The target is a peptidase A2 domain-containing protein from Haemonchus contortus.

Target sequence: MKLSGKGSEESDLIGERLTISLKVLGEQCQALVDTGSMISIVPVELLAKAQDKGVDLDSLSMIPKAKLKPVYDASDRRMDFLAAVYLEVELKDGCNQEVAFHISPRKEGEVIVGMNALSKLGIKMIIGKDPREENGKGARLERENKVMVAE

Starting minibinder: MTKEERREKYRKYLPPEIFDEVTPLLSGPLSLEEVKELGKKLKKKIKKITSSEKRKKLLEAVDYFVESAEKIDPEHRASYLLFVLYLFAQ

A model of the two together, with the target as the first chain:
């Protein structure tokens, strides 16, 4: 499936994904920022690969599946998670916080940081003036993945 | 957590026949050939489980392990298998 048109510069129909670079379990990864999600998600694969870096999976602080509240996707379908786990998340500027992640059994999943993670990491969405005014003086959207913001 | 404490944690969630099959393997590596053989052996044991829900979850766990083991260092595959079985069995 290919989008017509070219690159990121001309698409009014499709915006870019918002990602941040973070380190989880010794792995640098690009996490999708999802402000519409109250939860953060980690794929089982990332946990498994952490063993290659010496992480003891049995030492992880786990929340068993039976203690998880139901979670629904945008289509109101119940999402399936195996458990939740507390993981240390490090931002590029050295901000380091413990964040709870729901563990997804889906293959090829990505790390998703939801509102629980954004608040703990001190990441704020700045809703500014019209982006087209950015050529002027102060209308800006300021993306937190480019700036460490202390709360 | 010690290895013994870890084994007791998993013993609560896994049928003993499954747990006892994997724990001797924790001391060494598994080749991909051994992973496939272990997967077949575990599936035979899991198919005897009377709870259809638990049987389904554990079969899914074994399939997931066999499909993903290539990405795991051979020395960590057995502990990875226990972890996957534990996650899916919940």
């Amino acid at each position: 499936m290919k989008l017509s048109g070219k690159g990121s510069e001309e698409s009014d129909l499709i915006g870019e994904r918002l990602t941040i670079s973070l380190k989880v379990l010794g792995e640098q990864c690009q996490a999708l920022v999802d402000t519409g999600s109250m939860i953060s998600i980690v794929p089982v694969e990332l946990l498994a690969k952490a063993q290659d870096k010496g992480v003891d999976l049995d030492s992880l602080s786990m929340i068993p599946k039976a203690k998880l509240k139901p979670v629904y996707d945008a289509s109101d379908r119940r999402m399936d998670f195996l458990a939740a786990v507390y993981l240390e998340v490090e931002l590029k500027d050295g901000c380091n916080q413990e964040v709870a992640f729901h563990i997804s059994p889906r293959k090829e999943g990505e790390v998703i940081v939801g509102m629980n993670a954004l608040s703990k990491l001190g990441i704020k969405m700045i809703i500014g003036k019209d982006p087209r005014e950015e050529n002027g003086k102060g209308a800006r959207l300021e993306r937190e993945n480019k700036v460490m913001v202390a709360e | 957590m010690t290895k013994e404490e870890r084994r007791e944690k998993y013993r609560k969630y896994l049928p003993p026949e499954i747990f006892d099959e994997v724990t001797p393997l924790l001391s060494g590596p598994l080749s991909l050939e051994e992973v496939k053989e272990l997967g077949k052996k575990l599936k035979k044991k899991i198919k005897k489980i009377t709870s259809s829900e638990k049987r389904k979850k554990l079969l899914e766990a074994v399939d997931y392990f066999v499909e993903s083991a290539e990405k795991i260092d051979p020395e960590h595959r057995a502990s990875y298998l226990l972890f996957v079985l534990y996650l899916f069995a919940q």

All structures here are computed, and so is every verdict on whether a substitution strengthens, weakens or maintains binding; nothing was measured.

## Candidate 1

Q: The starting design is the first template, meaning the best design so far. Its E67, in helix 4, forms a salt bridge with the target's K107. What does E67→D do?

A: It is predicted to improve binding, and the candidate becomes the template. D67 keeps the salt bridge and also packs against K107, so the shorter side chain may fit more snugly beside the lysine.

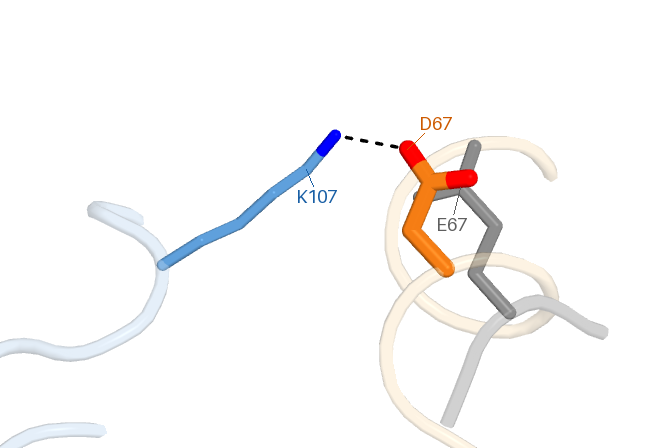
E67→D beside the target's K107, with the old side chain gray, the new one orange and target residues blue. The close-ups each come from a single predicted structure, whose polar contacts are dashed; the text counts only contacts that most of the models share.

## Candidate 2

Q: The binder's M1 rests against the target's D58, and its loop residue I72 against A48. How do M1→E and I72→F fare together?

A: They score below the template and are dropped. E1 puts a negative charge near the target's D58, while F72 touches A48 and K49. Elsewhere, the binder's H76 moves its packing from Q51 to D52, and its L87 loses I103. Charge repulsion or the bulkier ring could be responsible.

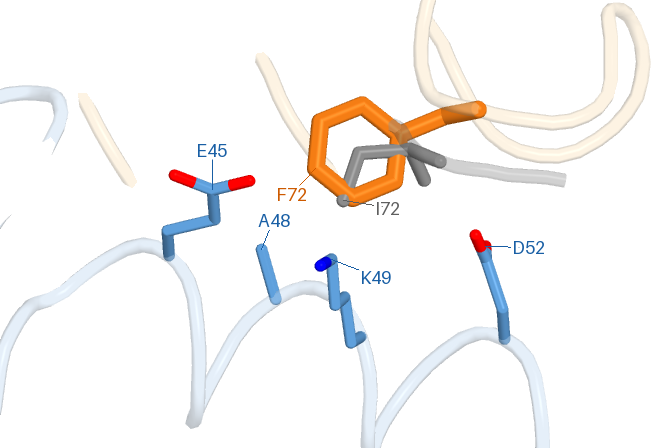
I72→F with the target's E45, A48, K49 and D52.

## Candidate 3

Q: K71, in binder helix 4, makes a salt bridge with the target's E45. What follows from K71→Y?

A: Predicted affinity is lower, so K71 stays. The pose shifts, with Y71 lying against the target's K107 and E108 and hydrogen-bonding to E108. These gains apparently do not repay the loss of the salt bridge and of the hydrogen bond from the binder's Y10 to D58.

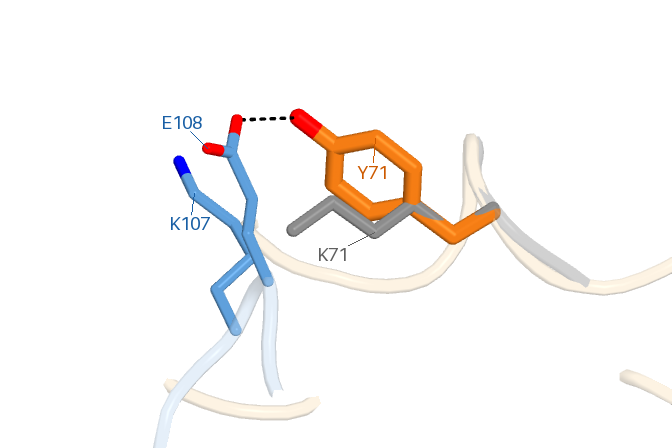
K71→Y near the target's K107 and E108, with the old binder laid onto the new pose.

## Candidate 4

Q: The binder's D67 packs against the target's K107 and pairs with its charge. What happens with D67→Y?

A: The predicted effect is positive, and Y67 is carried forward. The tyrosine still lies against K107 and hydrogen-bonds to the backbone of the target's E108. The binder's Y64 and D73 also gain hydrogen bonds, to E45 and D52 respectively. A long aromatic side chain with a polar tip seems to be worth more here than a salt bridge.

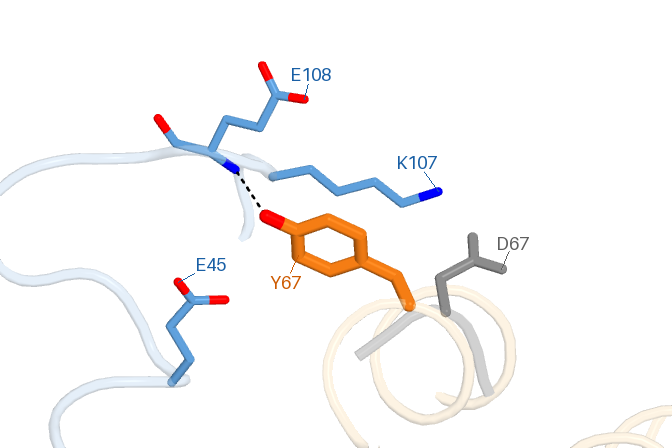
D67→Y with the target's E45, K107 and E108.

## Candidate 5

Q: In binder helix 5, Y80 contacts the target's A48, and F88 contacts L82 and P105. What comes of Y80→Q with F88→L?

A: The pair is predicted to be severely damaging and is discarded. No reliable binding pose emerges. Removing both rings probably takes away too much nonpolar surface, though the share of each is unknown.

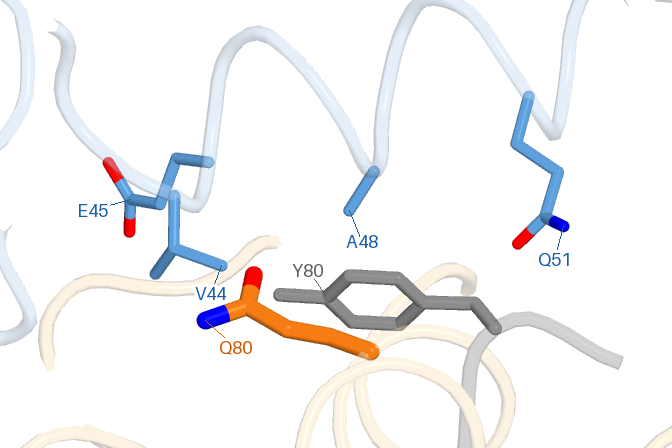
Y80→Q with the target's V44, E45, A48 and Q51.

## Candidate 6

Q: The binder's K57, in helix 4, sits near the target's similarly charged K65. Its H76, in helix 5, hydrogen-bonds to Q51 and D52 and packs against D52. How do K57→R and H76→S compare?

A: This candidate scores far below the template, which is kept. R57 finds no lasting partner, and S76 only grazes the target's D52. Serine may be too short to replace histidine, but the arginine could also contribute.

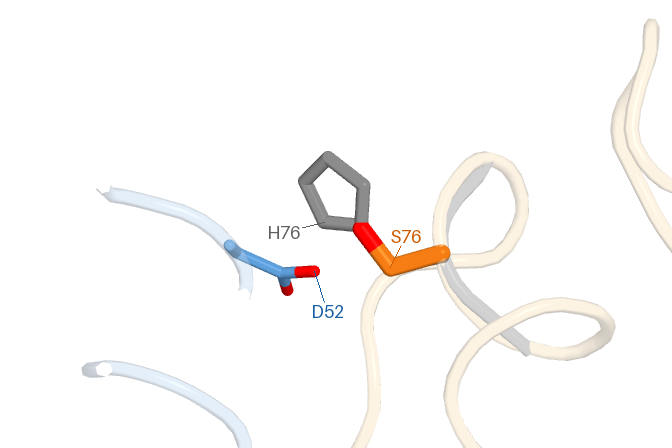
H76→S near the target's D52, with the old binder laid onto the new pose.

## Candidate 7

Q: The binder's Y67 lies along the target's K107 and bonds to the E108 backbone. What is the effect of Y67→K?

A: It is predicted to impair binding greatly, so the tyrosine remains. The complex can no longer be modelled with confidence. Glutamate, aspartate and tyrosine were all accommodated here, which suggests that a positive charge at this spot is repelled by the target's K107.

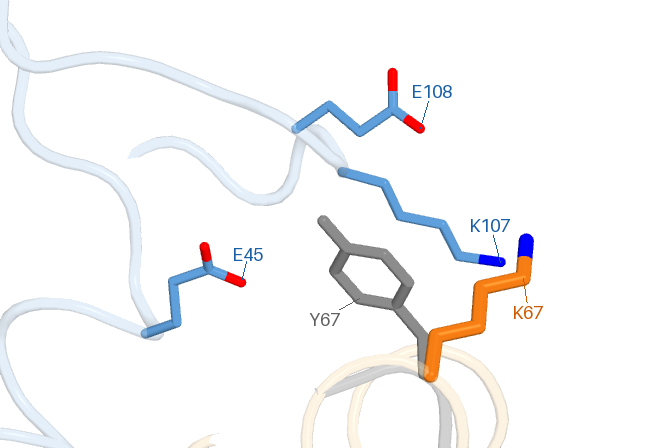
Y67→K with the target's E45, K107 and E108, the variant laid onto the earlier design's pose.

## Candidate 8

Q: The binder's C-terminal Q90 hydrogen-bonds to the backbone of the target's L82. What does Q90→N change?

A: The predicted effect is negative, and Q90 is retained. N90 holds no consistent contact, and the binder's R6 loses its salt bridge with D58. Asparagine offers the same amide on a side chain one carbon shorter, probably too short to reach the target.

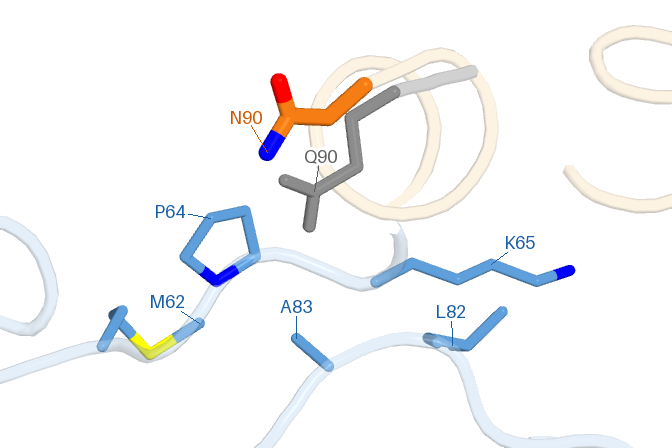
Q90→N with the target's M62, P64, K65, L82 and A83.

## Candidate 9

Q: D63, in binder helix 4, only brushes the target's K107. Where does D63→K lead?

A: To much lower predicted affinity, leaving the template unchanged. K63 has no stable contact, and the binder's Y64 and D73 lose hydrogen bonds to E45 and D52. So faint an original contact hardly explains the drop, although the aspartate may help by attracting K107 from a distance.

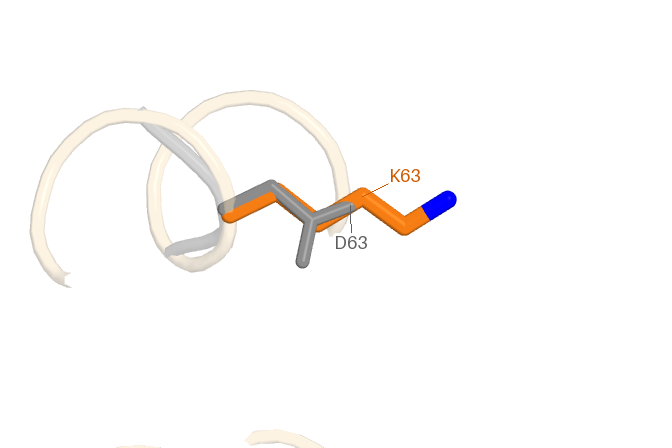
D63→K, with the old binder laid onto the new pose and no target residue close enough to be drawn.

## Candidate 10

Q: The binder's K57 lies close to another positive charge, the target's K65. What about K57→W?

A: It scores far below the template and is set aside. W57 packs against K65, while the binder's D73 stops packing against D52. The contacts do not account for so large a penalty, but they show that removing a like-charge pair is no guarantee of improvement.

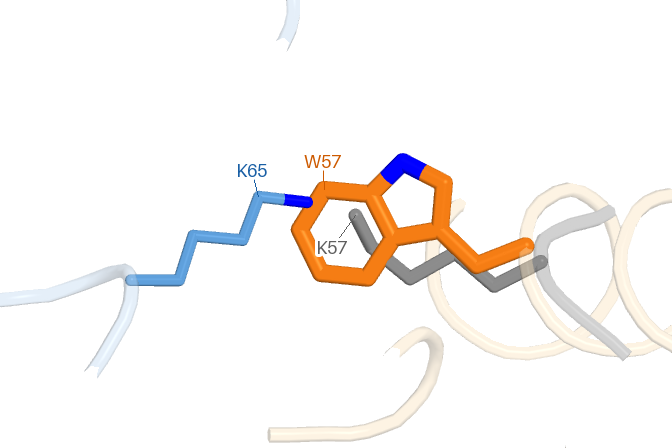
K57→W beside the target's K65.

## Candidate 11

Q: R6, in binder helix 1, forms a salt bridge with the target's D58, and the binder's Y80 rests on A48. How do R6→M and Y80→N perform?

A: Together they are predicted to impair binding, and neither is kept. M6 makes no persistent contact, and N80 hydrogen-bonds to the target's Q51. That bond probably cannot offset the combined loss of a charge pair and aromatic packing.

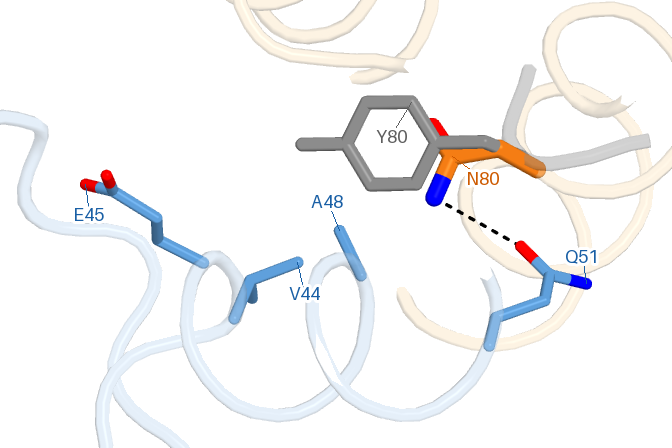
Y80→N with the target's V44, E45, A48 and Q51.

## Candidate 12

Q: Y64, in binder helix 4, contacts the target's V44, P105 and K107 and bonds to the E45 backbone. The binder's loop residue D73 touches D52 and bonds to it through its own backbone, though both are negative. What results from Y64→R with D73→T?

A: The combination is predicted to be advantageous and becomes the template. R64 hydrogen-bonds to the backbone of the target's P105 and packs against K107 despite their matching charges. T73 hydrogen-bonds to D52 without the repulsion. The binder's S68 gains a bond to E45 and its Y80 reaches L47, while R6 loses its salt bridge with D58. Relief of repulsion and the new hydrogen bonds are plausible causes, but neither substitution was tested alone.

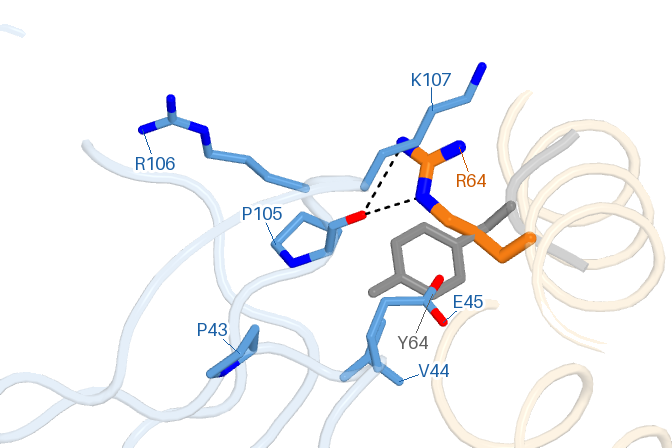
Y64→R with the target's V44, E45, P105, R106 and K107 among the residues drawn.

## Candidate 13

Q: The binder's Y67 now packs against the target's E45 and bonds to E108, while F83, in helix 5, contacts L47 and L57. What do Y67→K and F83→L do?

A: The predicted effect is strongly negative, and the template stands. No dependable pose is found. Y67→K alone did the same to the previous template, so this says little about leucine at position 83.

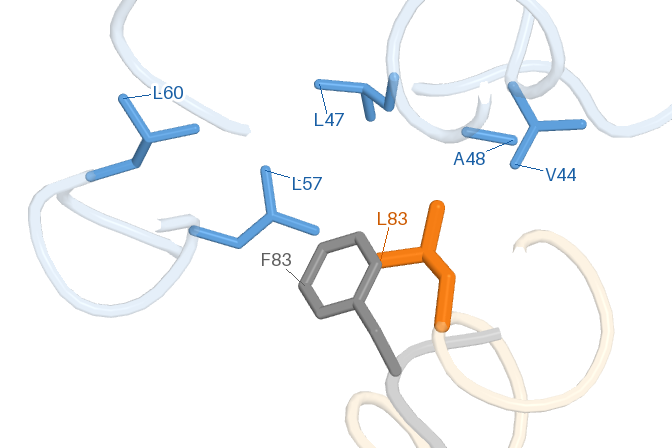
F83→L with the target's V44, L47, A48, L57 and L60.

## Candidate 14

Q: The binder's F83 sits against the target's L47 and L57. How does F83→K fare?

A: Predicted affinity is far lower, so F83 stays. K83 touches the target's L57 and M62 and forms a salt bridge with D58, but no longer contacts L47. A flexible, charged side chain is probably a poor replacement for a ring on this hydrophobic patch, even with a charge partner.

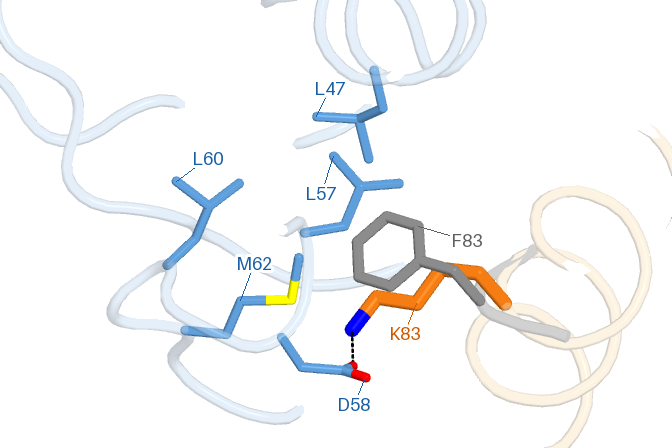
F83→K with the target's L47, L57, D58, L60 and M62.

## Candidate 15

Q: In binder helix 5, S79 hydrogen-bonds to the target's Q51, and F88 packs against L82 and P105. What happens with S79→G and F88→W?

A: The pair is predicted to be tolerated, scoring about level with the template, which is not replaced. G79 scarcely reaches Q51, while W88 keeps both partners and adds the target's V44. Either both changes matter little, or extra packing balances the lost hydrogen bond.

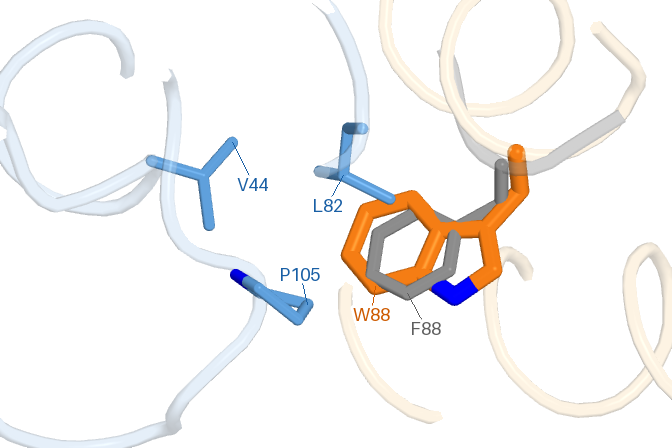
F88→W with the target's V44, L82 and P105.

## Candidate 16

Q: Y10, in binder helix 1, hydrogen-bonds to the target's D58. The binder's H76 both packs against and bonds to Q51 and D52. What is the effect of Y10→A with H76→F?

A: They are predicted to be highly damaging and are not adopted. A10 has no regular contact, and F76 keeps the packing without the hydrogen bonds. The binder's R6 also loses a salt bridge with D56. The loss of polar contacts at both sites is a likely cause.

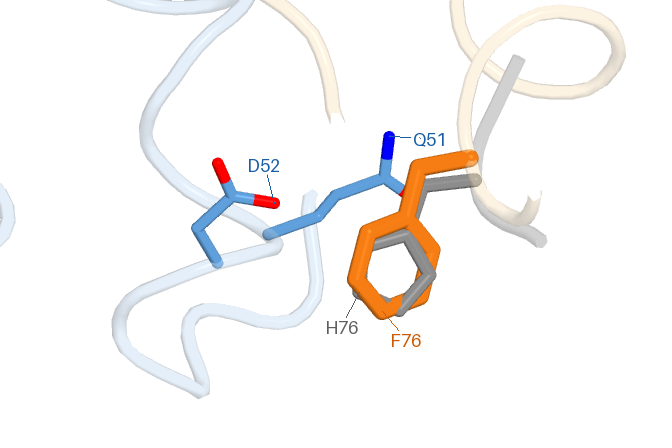
H76→F with the target's Q51 and D52.

## Candidate 17

Q: The binder's R6 forms a salt bridge with the target's D56 and touches D58 and S59. Its L87, in helix 5, packs against L82. How do R6→S and L87→K turn out?

A: They score far below the template and are dropped. The modelled placement of the binder becomes unreliable. Losing the arginine's charge pair, putting a charge on a nonpolar surface, or both could explain it.

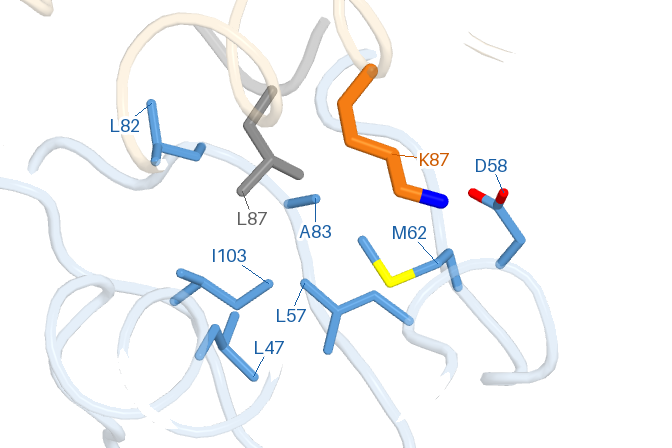
L87→K with the target's L47, L57, D58, M62, L82, A83 and I103.

## Candidate 18

Q: E60, in binder helix 4, makes only glancing contact with the target's P105. What does E60→D do?

A: It is predicted to impair binding sharply, so E60 is kept. D60 has no steady partner on the target. The contacts do not explain the size of the effect, though aspartate's weaker preference for helices may play a part.

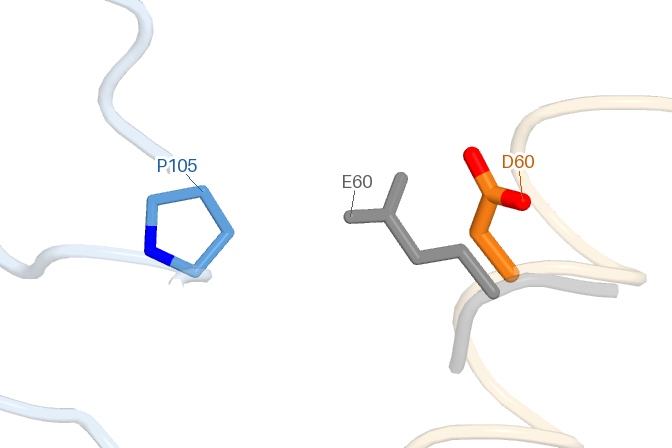
E60→D near the target's P105.

## The best design

Candidate 12 is the best overall. It carries Y64→R, E67→Y (by way of aspartate) and D73→T, and scores far above the starting design, with a confidently predicted interface.

Final sequence: MTKEERREKYRKYLPPEIFDEVTPLLSGPLSLEEVKELGKKLKKKIKKITSSEKRKKLLEAVDRFVYSAEKITPEHRASYLLFVLYLFAQ

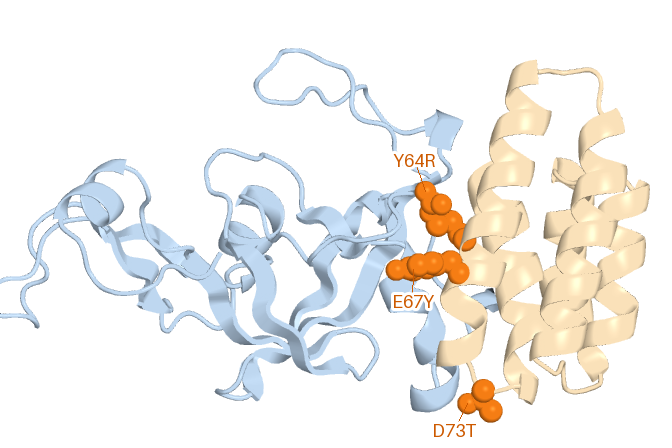
The final complex, with the target pale blue, the binder pale orange and the side chains that differ from the start as orange spheres.

## What this target wants

The predictions favor a nonpolar face on binder helix 5: Y80 against the target's L47 and A48, F83 against L47 and L57, L87 against L82, and F88 against L82 and P105. Tryptophan at 88 appears acceptable, at least alongside G79.

Around that face, they favor polar side chains with enough reach. The binder's R6, R7 and Y10 engage the target's acidic D56 and D58. H76 bonds to Q51 and D52, neutral T73 to D52, and Q90 to the target's backbone. In helix 4, tyrosine is the best residue tried at 67, where it bonds to the target's E108, and R64 bonds to the P105 backbone. Support for positions 6, 10, 64, 73, 76, 80, 87 and 88 comes from paired substitutions, so their individual roles are less certain.

The predictions argue against lysine at binder positions 63, 67 and 83, tryptophan at 57, tyrosine at 71, and shortening E60 or Q90. They also favor keeping K57, E60 and D63, whose visible contacts understate how sensitive these positions are.